Swapping side chains on a nanobody against Prp

The target was the ribosomal processing cysteine protease Prp: MIRAVFGRDRVTVMGHAGYAPKGQDIVCAAASALVFALIGSLRQEENLREVVIRPGYVTAAAKGPCRAELELVRCGLAQLAAQYPQCVEVEGNCR

The starting nanobody, numbered sequentially along its chain, was: DVQLVESGGGLVQPGGSLRLSCAASESTFSDYLGAWYRQGPGEQRELVAVISAKGSTWYADSVKGRFTISRDNAKNMVYLLMSNLRPEDTAVYYCNRDDEEPWGQGTQVTVSS

Here is the predicted structure of the unmutated complex.
Amino acid sequence: MIRAVFGRDRVTVMGHAGYAPKGQDIVCAAASALVFALIGSLRQEENLREVVIRPGYVTAAAKGPCRAELELVRCGLAQLAAQYPQCVEVEGNCR
Amino acid sequence: DVQLVESGGGLVQPGGSLRLSCAASESTFSDYLGAWYRQGPGEQRELVAVISAKGSTWYADSVKGRFTISRDNAKNMVYLLMSNLRPEDTAVYYCNRDDEEPWGQGTQVTVSS
């Protein structure tokens, strides 16, 4: 299961979807795309404070305001959780 | 504003167990990730284990299956139960709310024959 934890200026995504074997897991691929889109956007805006990437763990944290970007990613992950409730869970908010 | 105090470290033989404790000064700590880090001699601080407010956990591969992170939100406590300890687990262990300043003094764990 992927667990996404949202805070005011950050998101932490941990675990694996377990939907399909590595390389065929469309749920993991979709979640990864959302997280790396956030990282890319924060980097382009010079608003990326920290990225930590480990096997089964990603944190991205902003320097300053990024509520719209975090809400976009949270919305996408929540839609994945609704479609694949055994694969994705979202907690926290971007306040 | 939040002060984190680590405790429970000590000297232990290989294969032994220790339980580390992290006490937070403020009740809002229960709303955050709790994390354990460690730093060995001459090494960079590494993330060891994470627990979310709702109890979801993550472990570094080097400790998976041997360490258990837990929390007691009513007491503002985060714990790390370390089992089957190895000499390479020797480090100062720090708790934090996911890489936030300031860091505490940590608690020393030494695994030695």

All the structures and binding effects described here were computed, and none was measured.

The first mutant was A53P+D99N. The binder's A53, in CDR2, had grazed target E91, while D99, in CDR3, had sat close to the like charge of target E50. This mutant was a far better predicted binder and became the parent sequence. P53 only brushed target V5 and E91, but N99 packed against E50 and hydrogen-bonded to it. Replacing a repelling acid with a neutral amide was the likely benefit, although the swaps came together.

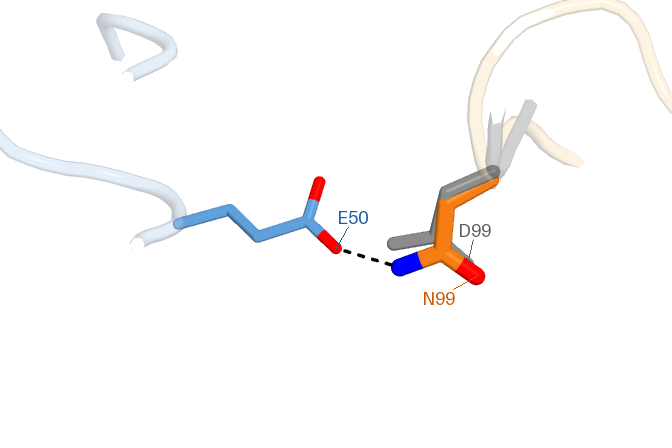
D99N is shown beside target E50, with the old side chain gray, the new one orange and target residues blue. The close-ups each come from a single predicted structure, whose polar contacts are dashed; the discussion ignores those that don't recur across predictions.

Next came S56A+T57I in CDR2, where S56 had packed against and hydrogen-bonded to target R3, and T57 had skimmed target M14. The pair was predicted to be helpful and was carried forward. A56 still rested on R3 without the hydrogen bond, and I57 remained at the edge of M14. The serine's bond was apparently dispensable, but the contacts did not explain the gain.

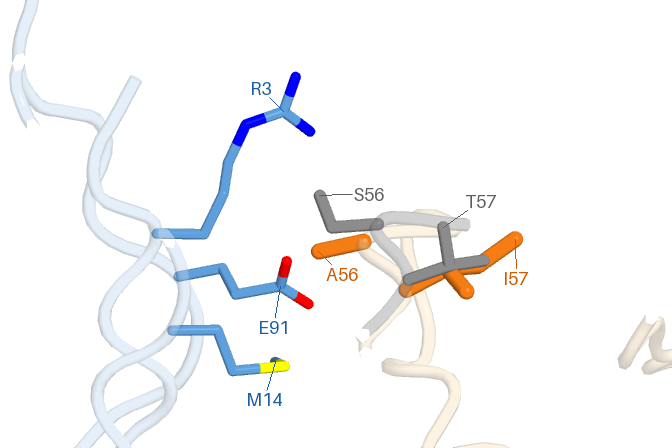
S56A+T57I is shown with target R3, M14 and E91.

V50I+K54L also changed CDR2. The binder's V50 had lain against target Y57, and K54 had packed on target E91 and bonded to it through the backbone. These swaps were expected to hurt badly. No reliable bound arrangement emerged, so the cause was uncertain: isoleucine may have crowded Y57, or leucine may have been a poor neighbor for an acid.

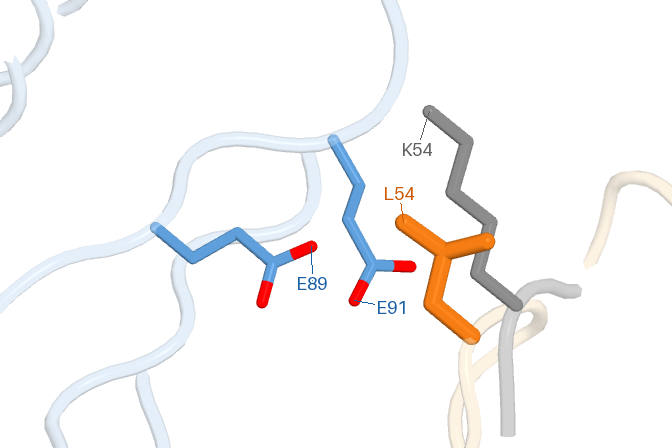
K54L is shown near target E89 and E91.

D31R+P53A altered a CDR1 residue with no lasting target contact and removed the proline that brushed target V5 and E91. The combination was predicted to be harmless but no improvement, so the parent sequence stayed. R31 found no steady partner, and A53 made a backbone hydrogen bond to E91. This suggested that the proline had mattered less than N99 in the earlier gain.

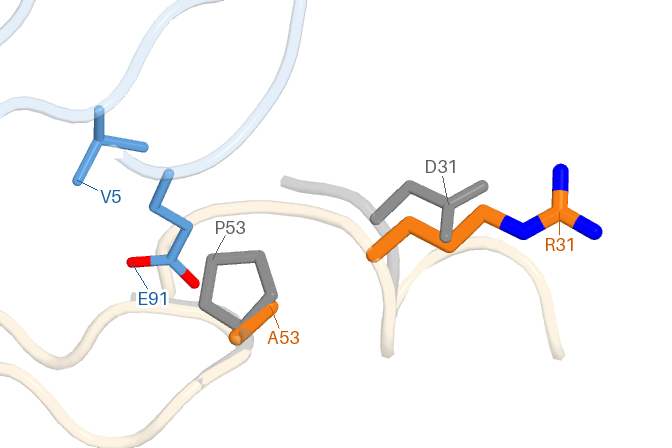
D31R+P53A is shown with target V5 and E91.

In K54N+D98Y, the lysine against target E91 changed along with D98, a CDR3 residue that packed on target R10 and bonded to it through the backbone. The result was a far poorer predicted binder. N54 added a hydrogen bond to E91, while Y98 kept the packing on R10 but lost the backbone bond. That loss may have contributed, as may removing charges that complemented the target.

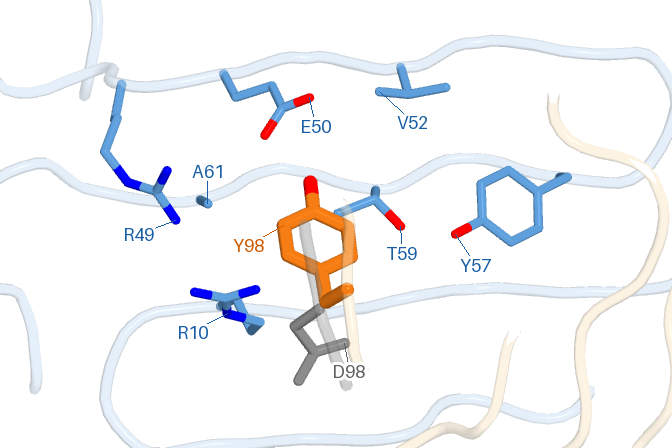
D98Y is shown among target residues including R10, Y57 and T59.

G34V+D98E paired a CDR1 glycine that had no steady target contact with the same aspartate beside target R10. This mutant was a better predicted binder and became the new parent sequence. E98 kept the backbone bond and packing, formed a salt bridge with R10, packed on target T12, and hydrogen-bonded to T12 and target Y57. The binder's V50 also gained contact with target M14. Glutamate's extra methylene probably supplied useful reach, though V34, still without a steady contact, could have helped by bracing the fold.

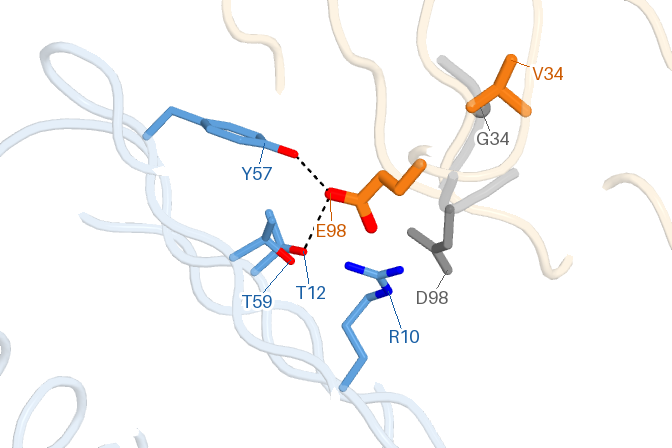
G34V+D98E is shown with target R10, T12, Y57 and T59.

V50H+A56P replaced the valine lying on target M14 and Y57 and the alanine against target R3. It was predicted to be very harmful, and the model could not settle on a complex. A larger, polar histidine may have fitted the hydrophobic patch badly, or proline may have distorted CDR2.

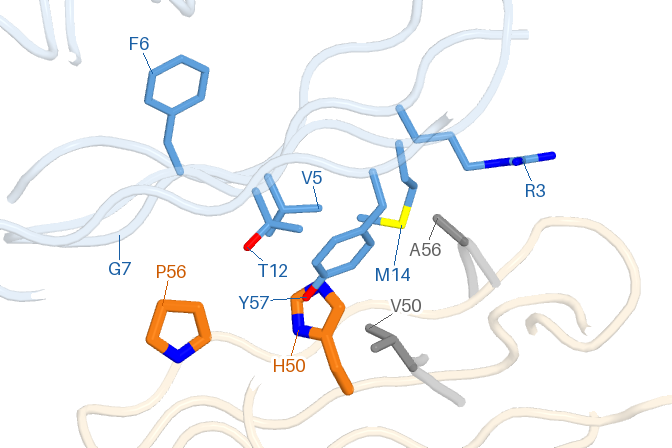
V50H+A56P is shown with target residues including R3, M14 and Y57.

W58Q+E98W involved well-connected positions. W58, in CDR2, had packed on target M14, R54 and Y57 and hydrogen-bonded to the backbone of target P55, while E98 had engaged target R10, T12 and Y57. Predicted binding was far poorer, with no trustworthy placement of the nanobody. Glutamine probably could not replace the broad indole surface, and tryptophan may have been too bulky for the polar site at 98.

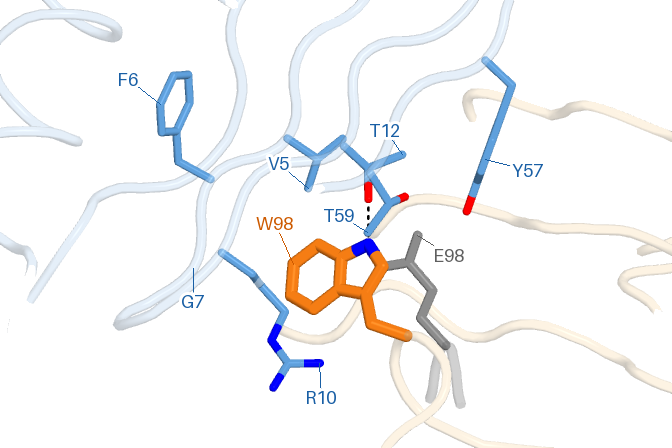
E98W is shown among target residues including R10, T12 and Y57.

K54R+E101D conserved charge both at the lysine against target E91 and at a CDR3 acid with no steady contact. The swaps were expected neither to help nor to hurt, and were not kept. R54 reproduced the lysine's packing and backbone bond, and D101 stayed unengaged. Another long, positive side chain seemed acceptable at 54.

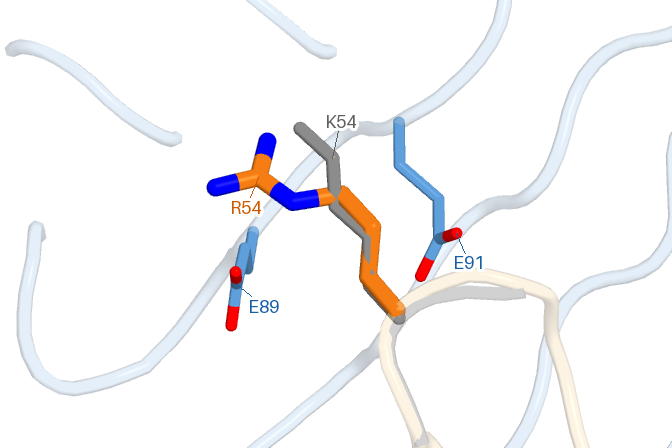
K54R is shown near target E89 and E91.

K54F+R97Y put aromatic rings in place of that lysine on target E91 and a CDR3 arginine that grazed target R10. This was a much poorer predicted binder. Without a dependable complex to inspect, the lost positive charge at 54 and a disturbed CDR3 were both plausible causes.

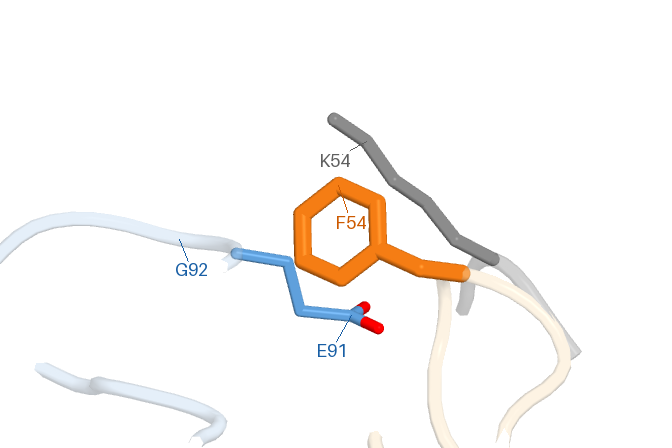
K54F, laid onto the parent sequence's pose, is shown near target E91 and G92.

S52I+A56V enlarged small CDR2 residues: S52 had hydrogen-bonded to target E91, and A56 had packed on target R3. The pair was expected to hurt severely, and no convincing binding arrangement was found. Isoleucine could not supply the serine's hydroxyl, and either branched side chain may have needed more room than was available.

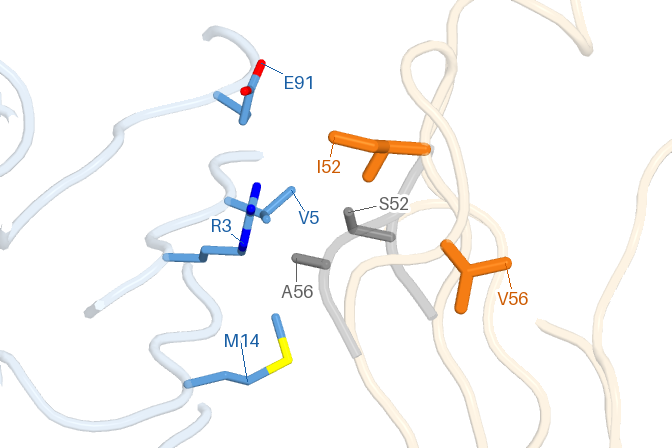
S52I+A56V is shown with target R3, V5, M14 and E91.

E98Q+E100D changed the CDR3 glutamates. E98 had formed a salt bridge with target R10 and hydrogen bonds with target T12 and Y57, while E100 had formed salt bridges with target R10 and R49. The mutant was predicted to be harmless, without displacing the parent sequence. Q98 retained the backbone bond to R10 and hydrogen-bonded to T12, Y57 and target T59, whereas the shorter D100 had no steady contact. The salt bridges had gone at little apparent cost, suggesting that reach and hydrogen bonding at 98 mattered more than charge.

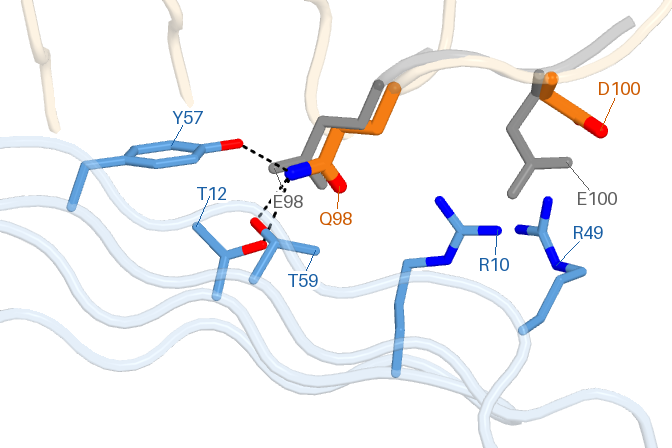
E98Q+E100D is shown with target R10, T12, R49, Y57 and T59.

P53H+N99R replaced the proline skimming target V5 and E91 and the asparagine bonded to target E50. It was a poorer predicted binder. H53 only grazed E91, and although R99 packed on E50 and formed a salt bridge with it, the binder's E100 lost its bridge to target R49. That trade alone was a doubtful explanation, since the previous mutant had tolerated the same loss; the bulk of either new residue may have mattered.

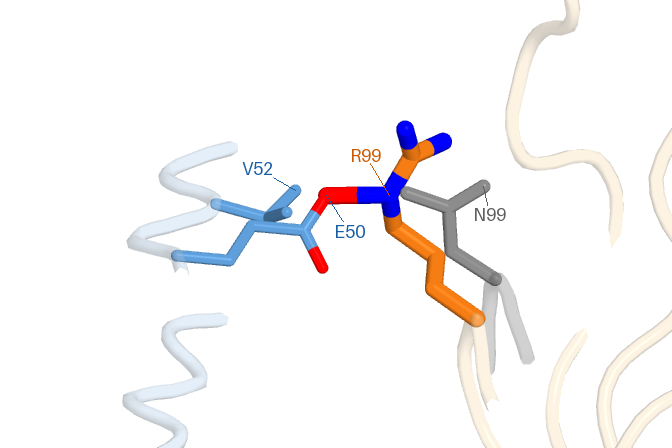
N99R is shown near target E50 and V52.

K54I+G55W changed the lysine on target E91 and the neighboring CDR2 glycine, which had just reached target R3. These swaps were predicted to be highly harmful, leaving the nanobody's position unresolved. Tryptophan may have disrupted a turn that relied on glycine's flexibility, and position 54 had again lost its charge.

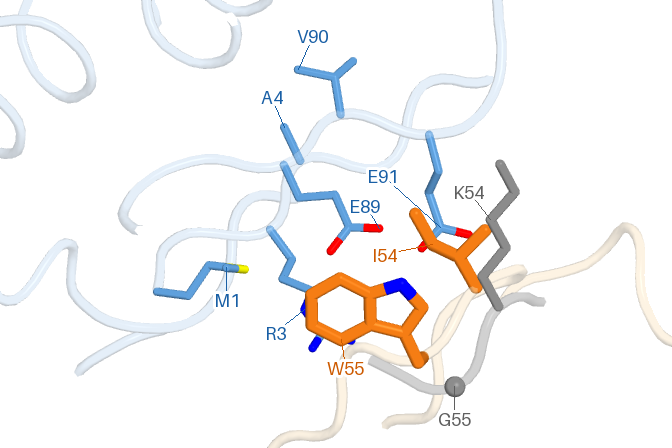
K54I+G55W, laid onto the parent sequence's pose, is shown with target residues including R3, E89 and E91.

L33K+K54R combined a swap at the CDR1 leucine packed on target V5 and T12 with arginine at the position facing target E91. The mutant was a far poorer predicted binder. R54 gained a salt bridge with E91 and a hydrogen bond to the backbone of target V90. K33, however, left V5 and hydrogen-bonded to T12 and target Y57, while the binder's E98 lost its contacts with those residues. Because K54R had been tolerated earlier, L33K was the likelier cause, giving up hydrophobic packing and competing for E98's partners.

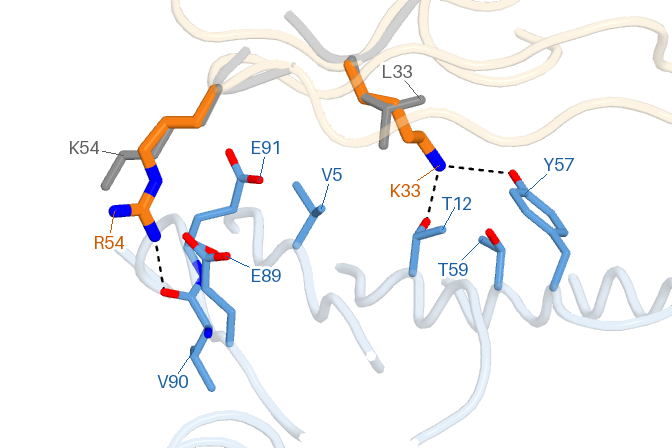
L33K+K54R is shown with target residues including V5, T12, Y57 and E91.

P53G+K54Y replaced the proline near target V5 and E91 and the lysine against E91. It was expected to hurt greatly. G53 still brushed E91, and Y54 kept the packing and backbone bond. The binder's E98 gained a hydrogen bond to target T59 and stopped packing on target R10, where the binder's E100 now packed. These shifts did not readily explain so large a drop, but a looser loop or the missing positive charge might have.

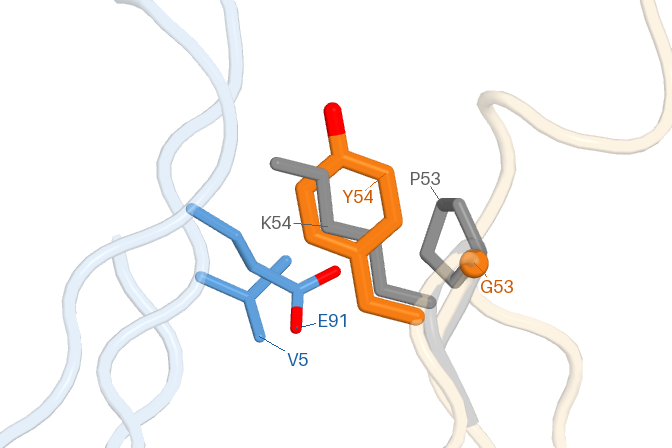
P53G+K54Y is shown with target V5 and E91.

The best design overall was therefore G34V+A53P+S56A+T57I+D98E+D99N, a far better predicted binder than the starting nanobody, with a confidently modelled interface: DVQLVESGGGLVQPGGSLRLSCAASESTFSDYLVAWYRQGPGEQRELVAVISPKGAIWYADSVKGRFTISRDNAKNMVYLLMSNLRPEDTAVYYCNRENEEPWGQGTQVTVSS

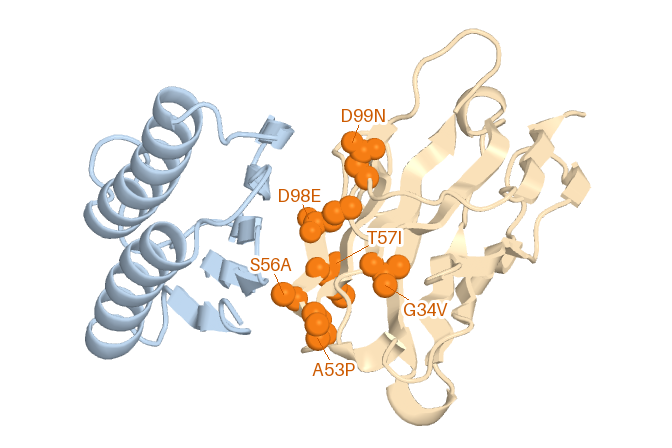
The final complex is shown with the target pale blue, the binder pale orange and the side chains that differ from the start as orange spheres.

Against this mostly strand-built face of Prp, the predictions favored hydrophobic packing bordered by well-placed polar groups. The binder's L33 covered target V5 and T12, its framework L47 met target Y57, and its V50 and W58 lay on target M14 and Y57. CDR2 was best left with serine at 52 and lysine or arginine at 54 beside target E91, glycine at 55, and a small residue at 56 against target R3. In CDR3, the predictions favored glutamate or glutamine at 98, long enough to reach target T12 and Y57, and neutral asparagine at 99 opposite target E50. The salt bridges from the binder's E100 appeared optional.

The predictions argued against an acid at 99, a charge at 33, aromatic rings at 98, the loss of W58, and extra bulk at 50, 52, 55 or 56. Every mutant with an uncharged residue at 54 was also a far poorer predicted binder. Because all the swaps came in pairs, these single-position preferences remained inferences.